Mutations at the interface of a nanobody designed against a UspA domain-containing protein

The nanobody covered a surface of the UspA domain-containing protein formed by helices, a strand and adjoining loops, where leucines lay among lysines and arginines. All structures and binding outcomes described here were computed rather than measured.

Target sequence: MTKQQSQKKKVQLNIANMHVLSQLTAAHKATMACARLGLTVLHVRLDGSVPTLEVQHNALTQKWLDTDKAFVYSHMHDATEQLISTAQRMLASCRIIFSFPRSETIH

Starting nanobody sequence: QVQLVESGGGLVQSGDSLRLSCTASGRSISLFEMGWYRQAPGKRRELVADILEDGDTNYADSVKGRFTISRDNTKDTVYLQMNSLKPEDTAVYYCNAFNYRTLDDYWGKGTQVTVSS

Modelled complex:
Amino acid sequence: MTKQQSQKKKVQLNIANMHVLSQLTAAHKATMACARLGLTVLHVRLDGSVPTLEVQHNALTQKWLDTDKAFVYSHMHDATEQLISTAQRMLASCRIIFSFPRSETIH
Amino acid sequence: QVQLVESGGGLVQSGDSLRLSCTASGRSISLFEMGWYRQAPGKRRELVADILEDGDTNYADSVKGRFTISRDNTKDTVYLQMNSLKPEDTAVYYCNAFNYRTLDDYWGKGTQVTVSS
């Protein structure tokens, strides 16, 4: 086998993973964007049409909520009866999510 | 202080194209996330497309493949090319400039886009 045939064979062996490689490439790019923005990435999921990155809630993600750049899509109570909201936005062609406690409503 | 002025809106027919422009004054947009949002009567303002300072873009699912956002930092201008317009694209379109470091958030006054069937 020539060196070019060996390299061509190696490239062919990676074709079966094309979707996963595409998702990893997108997630890597989105993680770099998050880092530039001062966001800490806690979790990456590759189980949807685009990657989902969970980031730690901070002043930036709060500002996204306040200015309608992100929106809440889920509410749940944890074991301590604390209301936990989860919000999302798209960034760098990936879904960014973050969770935060909400104040209990005073009647 | 940044001022944003949108232009290029109007009345068009279904299937037509429009190009919106948003020109910033006061500061360079090179460090800003720029975006186009739209609001139809009785609905919440929604993201149409945004573009990060490094050129990365996002699109709402309803406009993917039809709309293209771009930026020209030398002219402090962001564009929205809108192709294959549909009546459901009818809205006021707003330009947004957001600085993630200072959390400064600036909005234009909006430009009306009306798509008749």

Residues are numbered sequentially along each chain and belong to the nanobody unless labelled as target residues. Each round began from the running best, and mutations were carried forward only where stated.

Round 1 tested D54N+Y100M. D54 in CDR2 had formed a salt bridge with target R36, and Y100 in CDR3 had rested against target L37 and L60. In terms of predicted binding, the pair was a step backward from the starting design. The variant could not be placed reliably, leaving the cause unresolved.

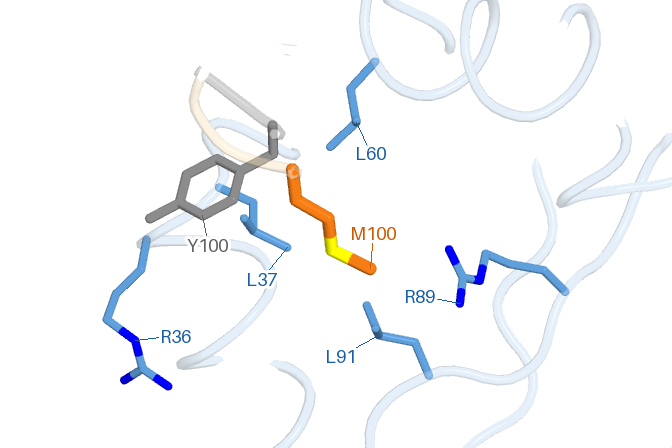
Y100M near target L37 and L60, with the old side chain gray, the new one orange and target residues blue. Dashes in these pictures mark polar contacts in a single prediction; the text follows the consensus of the predictions, so the two can differ.

Round 2 combined N58D+F98Y+Y100Q. N58 had touched target M90 and L91 and hydrogen-bonded to the backbone of target A92 and S93. F98 had contacted target L60, K63, W64 and K69, and Y100 target L37 and L60. Given these mutations, binding was expected to be greatly diminished. No dependable arrangement emerged; the added polarity may have suited the leucine-rich surface poorly.

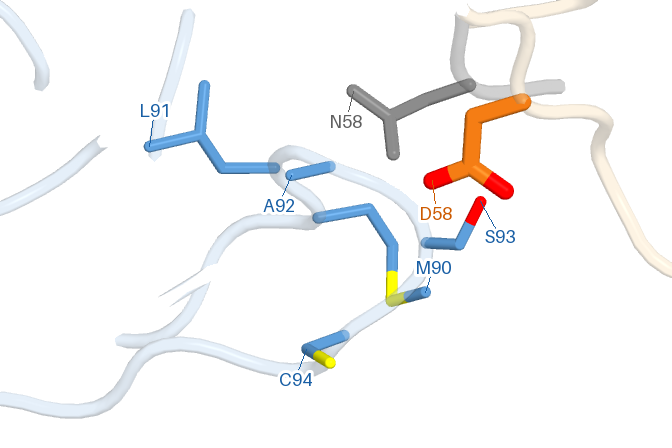
N58D beside target M90, L91, A92 and S93.

Round 3 made L103G in CDR3, where leucine had lain against target A59, L60 and K63. With glycine, the nanobody was predicted to bind far less avidly. Its placement became uncertain, probably because glycine removed nonpolar packing and loosened the loop.

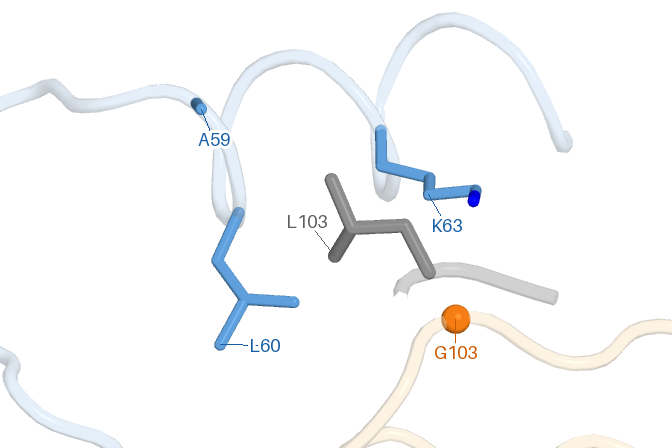
L103G with target A59, L60 and K63.

In round 4, D50T replaced a CDR2 aspartate paired with target R89. Introducing it brought a steep decline in modelled binding. No reliable complex was obtained, suggesting that a neutral hydroxyl could not substitute for the salt bridge.

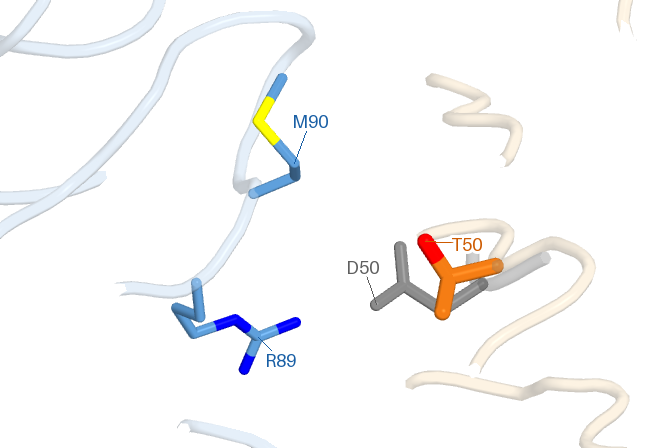
D50T near target R89 and M90.

Round 5 tested L52S+N96L. L52 had touched target L91, and N96 had hydrogen-bonded to target K69. The variant's computed affinity was much lower than that of the running best. Its geometry was unresolved, and losing either the nonpolar contact or the hydrogen bond could have been responsible.

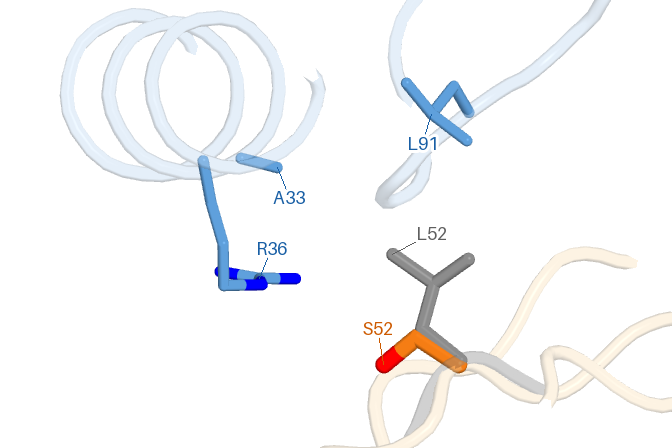
L52S overlaid on the earlier pose, near target L91.

Round 6 introduced N96E+D105Y. Both original residues had engaged target K69, D105 through a salt bridge while also touching target T67. Carrying these mutations, the modelled complex appeared far less stable than the running best. No clear binding mode remained, so the new glutamate apparently did not make up for the lost aspartate.

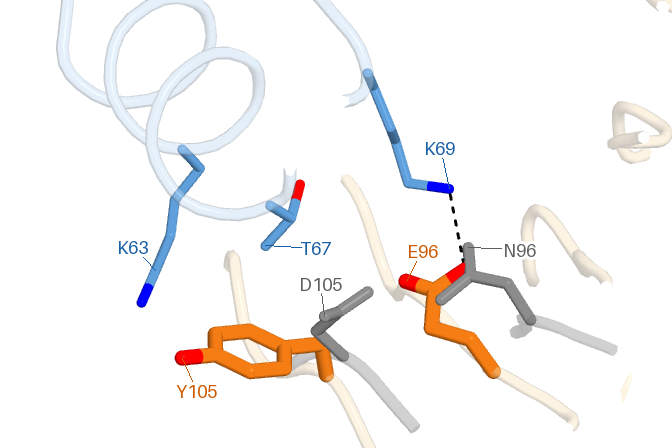
N96E+D105Y with target K63, T67 and K69.

In round 7, F98L replaced the ring lying against target L60, K63, W64 and K69. For predicted binding, this was an improvement over the running best, and it was carried forward. L98 touched only target K63 and K69, but framework Y37 gained a hydrogen bond to target K69, and D105 gained packing and a salt bridge with target K63. Contacts of Y100, L103 and D105 with target L60, K63 and T67, respectively, were lost as packing interactions. The smaller side chain may have let neighbouring polar groups settle against the lysines.

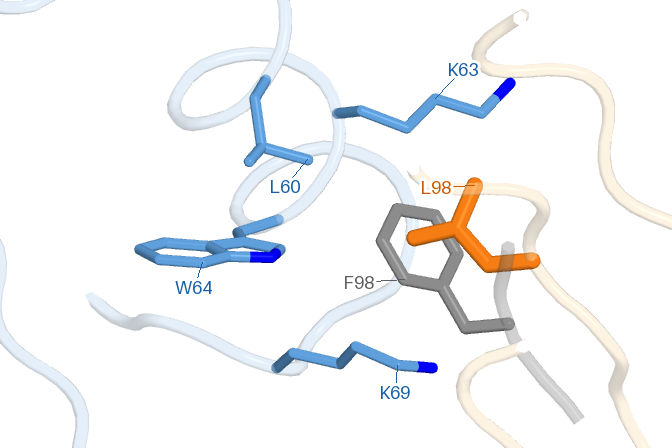
F98L among target L60, K63, W64 and K69.

Round 8 tested E33L+L98Q. E33 in CDR1 had paired with target R89 and touched target K69, while L98 had contacted target K63 and K69. Given this pair, the model anticipated sharply diminished binding. The interface was undefined, plausibly reflecting lost charge pairing, lost hydrophobic packing or both.

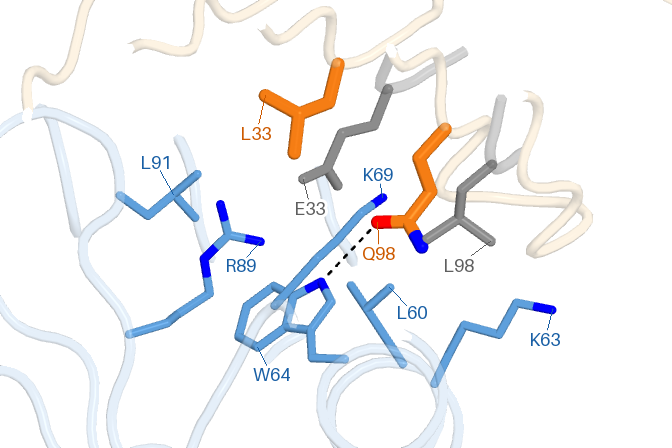
E33L+L98Q with target K63, K69 and R89.

Round 9 made E53N+L98I, altering a salt bridge to target R36 and the leucine against target K63 and K69. With these mutations, the nanobody was predicted to bind much as before. N53 made no lasting contact, whereas I98 additionally reached target T67. Target K69 exchanged its hydrogen bonds with Y37 and N96 for a salt bridge with E33, so gains and losses may have cancelled.

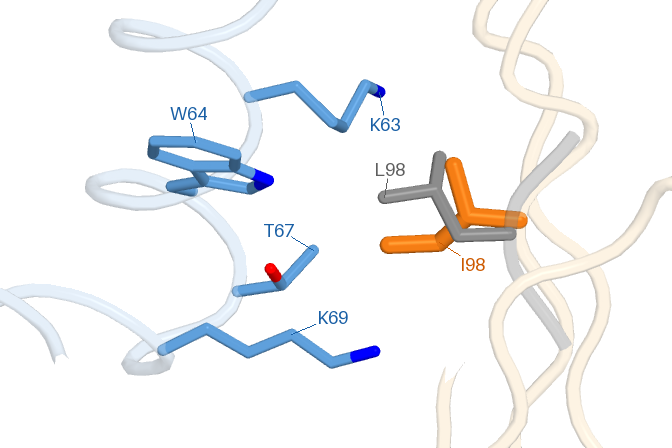
L98I beside target K63, T67 and K69.

Round 10 combined R101H+L103V. R101 had lacked a steady contact; L103 had touched target A59 and L60, with a backbone hydrogen bond to target K63. Introducing the pair improved computed binding, and both were kept. H101 likewise found no steady partner, while V103 nestled against target A59, L60 and K63. E33 gained a hydrogen bond to target W64 and a salt bridge to target K69, which lost its contacts with Y37 and L98. Compact valine may have fitted the helix better, although neither mutation was tested alone.

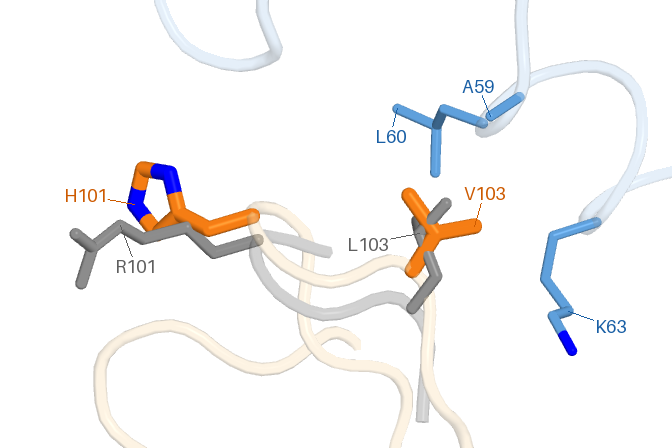
R101H+L103V with target A59, L60 and K63.

Round 11 tested L98A+D105R. Both original residues had leaned on target K63, with D105 also forming a salt bridge. Predicted affinity was far below that of the running best. No trustworthy placement was found; alanine presumably offered too little packing, or arginine repelled the lysine.

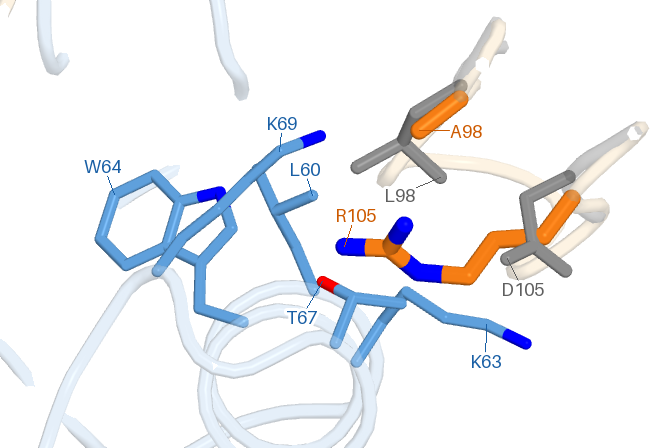
L98A+D105R overlaid on the earlier pose, near target K63 and K69.

Round 12 examined D54N alone, at the aspartate paired with target R36. Carrying it, the computed complex appeared less stable than the running best. N54 only grazed the arginine. Because asparagine is similar in size to aspartate, the lost charge was the likely cause.

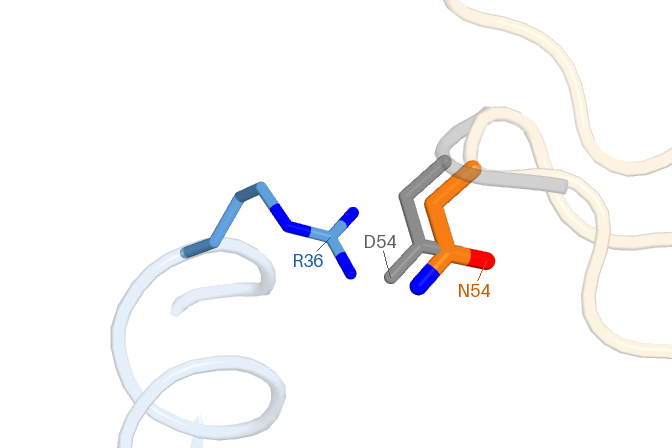
D54N beside target R36.

Round 13 introduced E33S+L98I. E33 had engaged target W64, K69 and R89, and L98 had touched target K63. In modelled binding, this was a large step backward. The new contacts were uncertain, but isoleucine had been tolerated in round 9, making loss of the glutamate the likelier explanation.

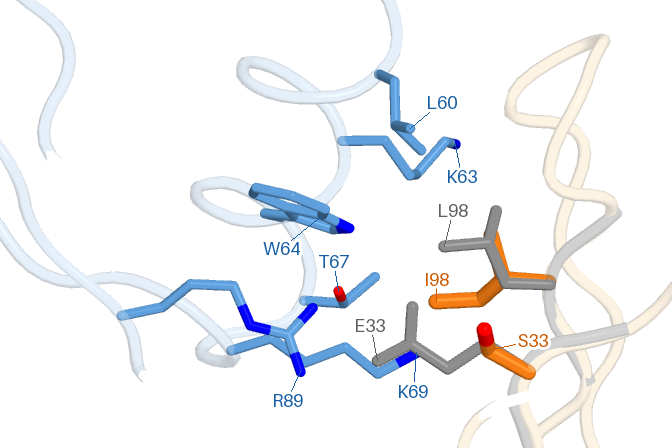
E33S+L98I overlaid on the earlier pose, near target W64, K69 and R89.

Round 14 made L52F+Y100F. L52 had contacted target L91, and Y100 target L37 and L60. Given these mutations, binding was expected to improve, and both were retained. F52 spanned target L37, R89 and L91, F100 kept the tyrosine's partners, and E33 shifted its packing from target K69 to target W64. Broader coverage by the ring at 52 plausibly helped, though removing the hydroxyl at 100 may also have contributed.

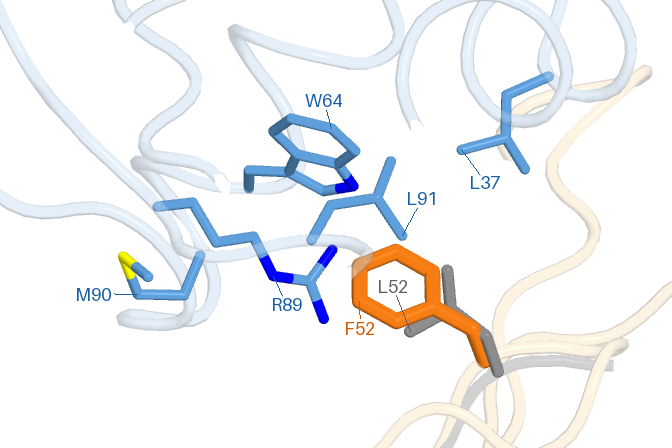
L52F among target L37, R89 and L91.

Round 15 combined E33K+F52I+H101R. E33 had bridged target K69 and R89 and engaged target W64, F52 had covered target L37, R89 and L91, and H101 had brushed target R36. With these changes, the nanobody was predicted to bind much less avidly. It had no well-defined position, perhaps because lysine at 33 faced like charges, though the mutations were not separated.

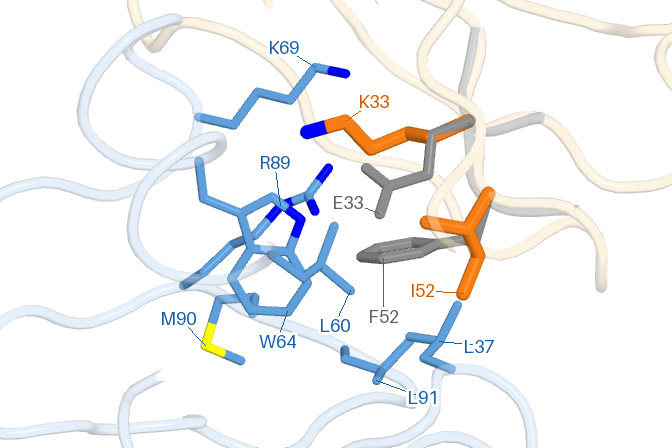
E33K+F52I overlaid on the earlier pose, near target K69, R89 and L91.

Round 16 tested D50T+D54E+H101G. D50 had paired with target R89 and D54 with target R36, which H101 had skimmed. Introducing them produced a large decline in predicted binding. The complex was poorly defined, and D50T, damaging alone in round 4, may have been sufficient cause.

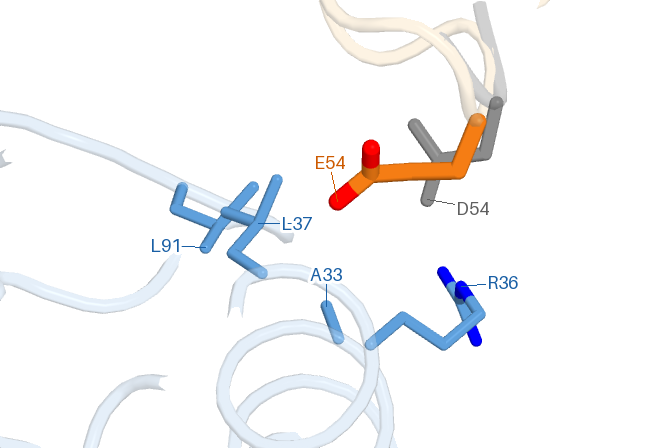
D54E overlaid on the earlier pose, near target R36.

Round 17 restored starting residues through F52L+V103L. F52 had spanned target L37, R89 and L91, and V103 target A59, L60 and K63. The variant's modelled affinity was much lower than that of the running best. L52 reached only target L91, and L103 met target K63 through a backbone hydrogen bond instead of packing. E33 packing moved from target W64 back to target K69, which regained its bond with N96. The result suggested that one or both reverted positions had contributed to the earlier gains.

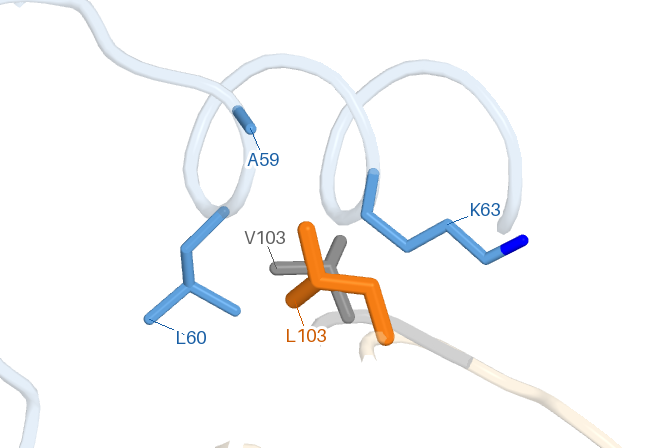
V103L with target A59, L60 and K63.

Round 18 altered CDR2 through E53D+D54G+D56E. E53 and D54 had both paired with target R36, and D56 had hydrogen-bonded to the backbone of target A92. Carrying these mutations, the predicted complex appeared more stable than the running best, and all were kept. D53 preserved its salt bridge and G54 scarcely reached the arginine, while E56 paired with target R36 and lay against target L91 and A92. L98 also gained contact with target L60. The longer E56 may have taken over the role of D54, which would explain why losing that charge was tolerated here but not in round 12.

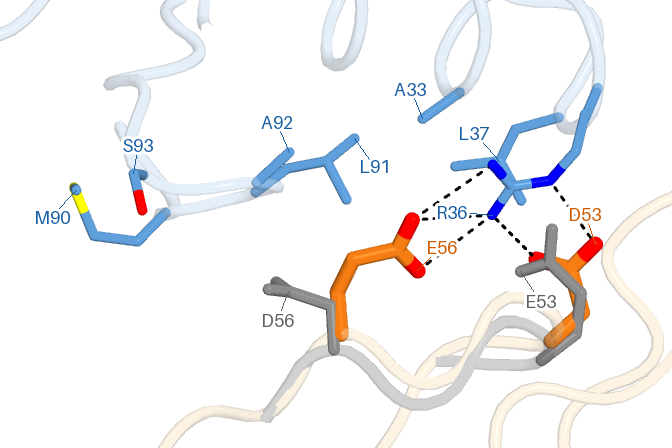
E53D+D56E with target R36, L91 and A92.

Round 19 tested E33L+D53F+D105Y. E33 had formed salt bridges with target K69 and R89, D53 with target R36, and D105 with target K63. For computed binding, this was a major step backward. No credible arrangement remained, probably because uncharged, bulky side chains could not replace the ion pairs.

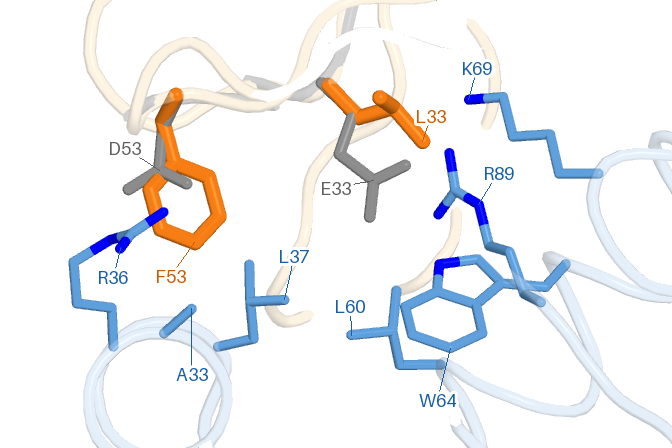
E33L+D53F overlaid on the earlier pose, near target R36, K69 and R89.

The overall best was the round 18 design, carrying L52F+E53D+D54G+D56E+F98L+Y100F+R101H+L103V. It was predicted to bind far better than the starting design, and its interface was modelled with confidence.

Final nanobody sequence: QVQLVESGGGLVQSGDSLRLSCTASGRSISLFEMGWYRQAPGKRRELVADIFDGGETNYADSVKGRFTISRDNTKDTVYLQMNSLKPEDTAVYYCNALNFHTVDDYWGKGTQVTVSS

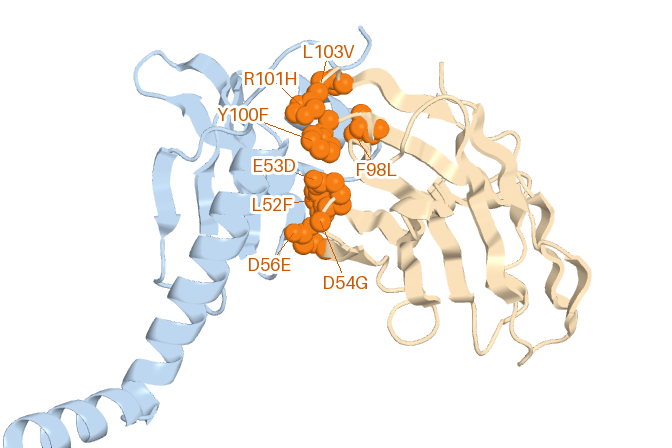
The final complex, with the target pale blue, the nanobody pale orange and mutated side chains as orange spheres.

The predictions favored acidic side chains facing the target's basic residues: E33 at target K69 and R89, D50 at target R89, D53 and E56 at target R36, and D105 at target K63. They also favored nonpolar groups of suitable size, with F52 over target L37 and L91, F100 over target L37 and L60, and the smaller L98 and V103 along the helix bearing target L60 and K63. N58 at target M90 and framework Y37 and L47, at target T67 and K69 respectively, completed the interface.

The predictions disfavored removing the side chain at 103, neutralizing D50, or removing the charge at 54 without a nearby replacement. Variants that lost the acid at 33 or 105, or placed small or polar residues at 52, 98 or 100, also fared poorly, although that evidence came only from combined mutations.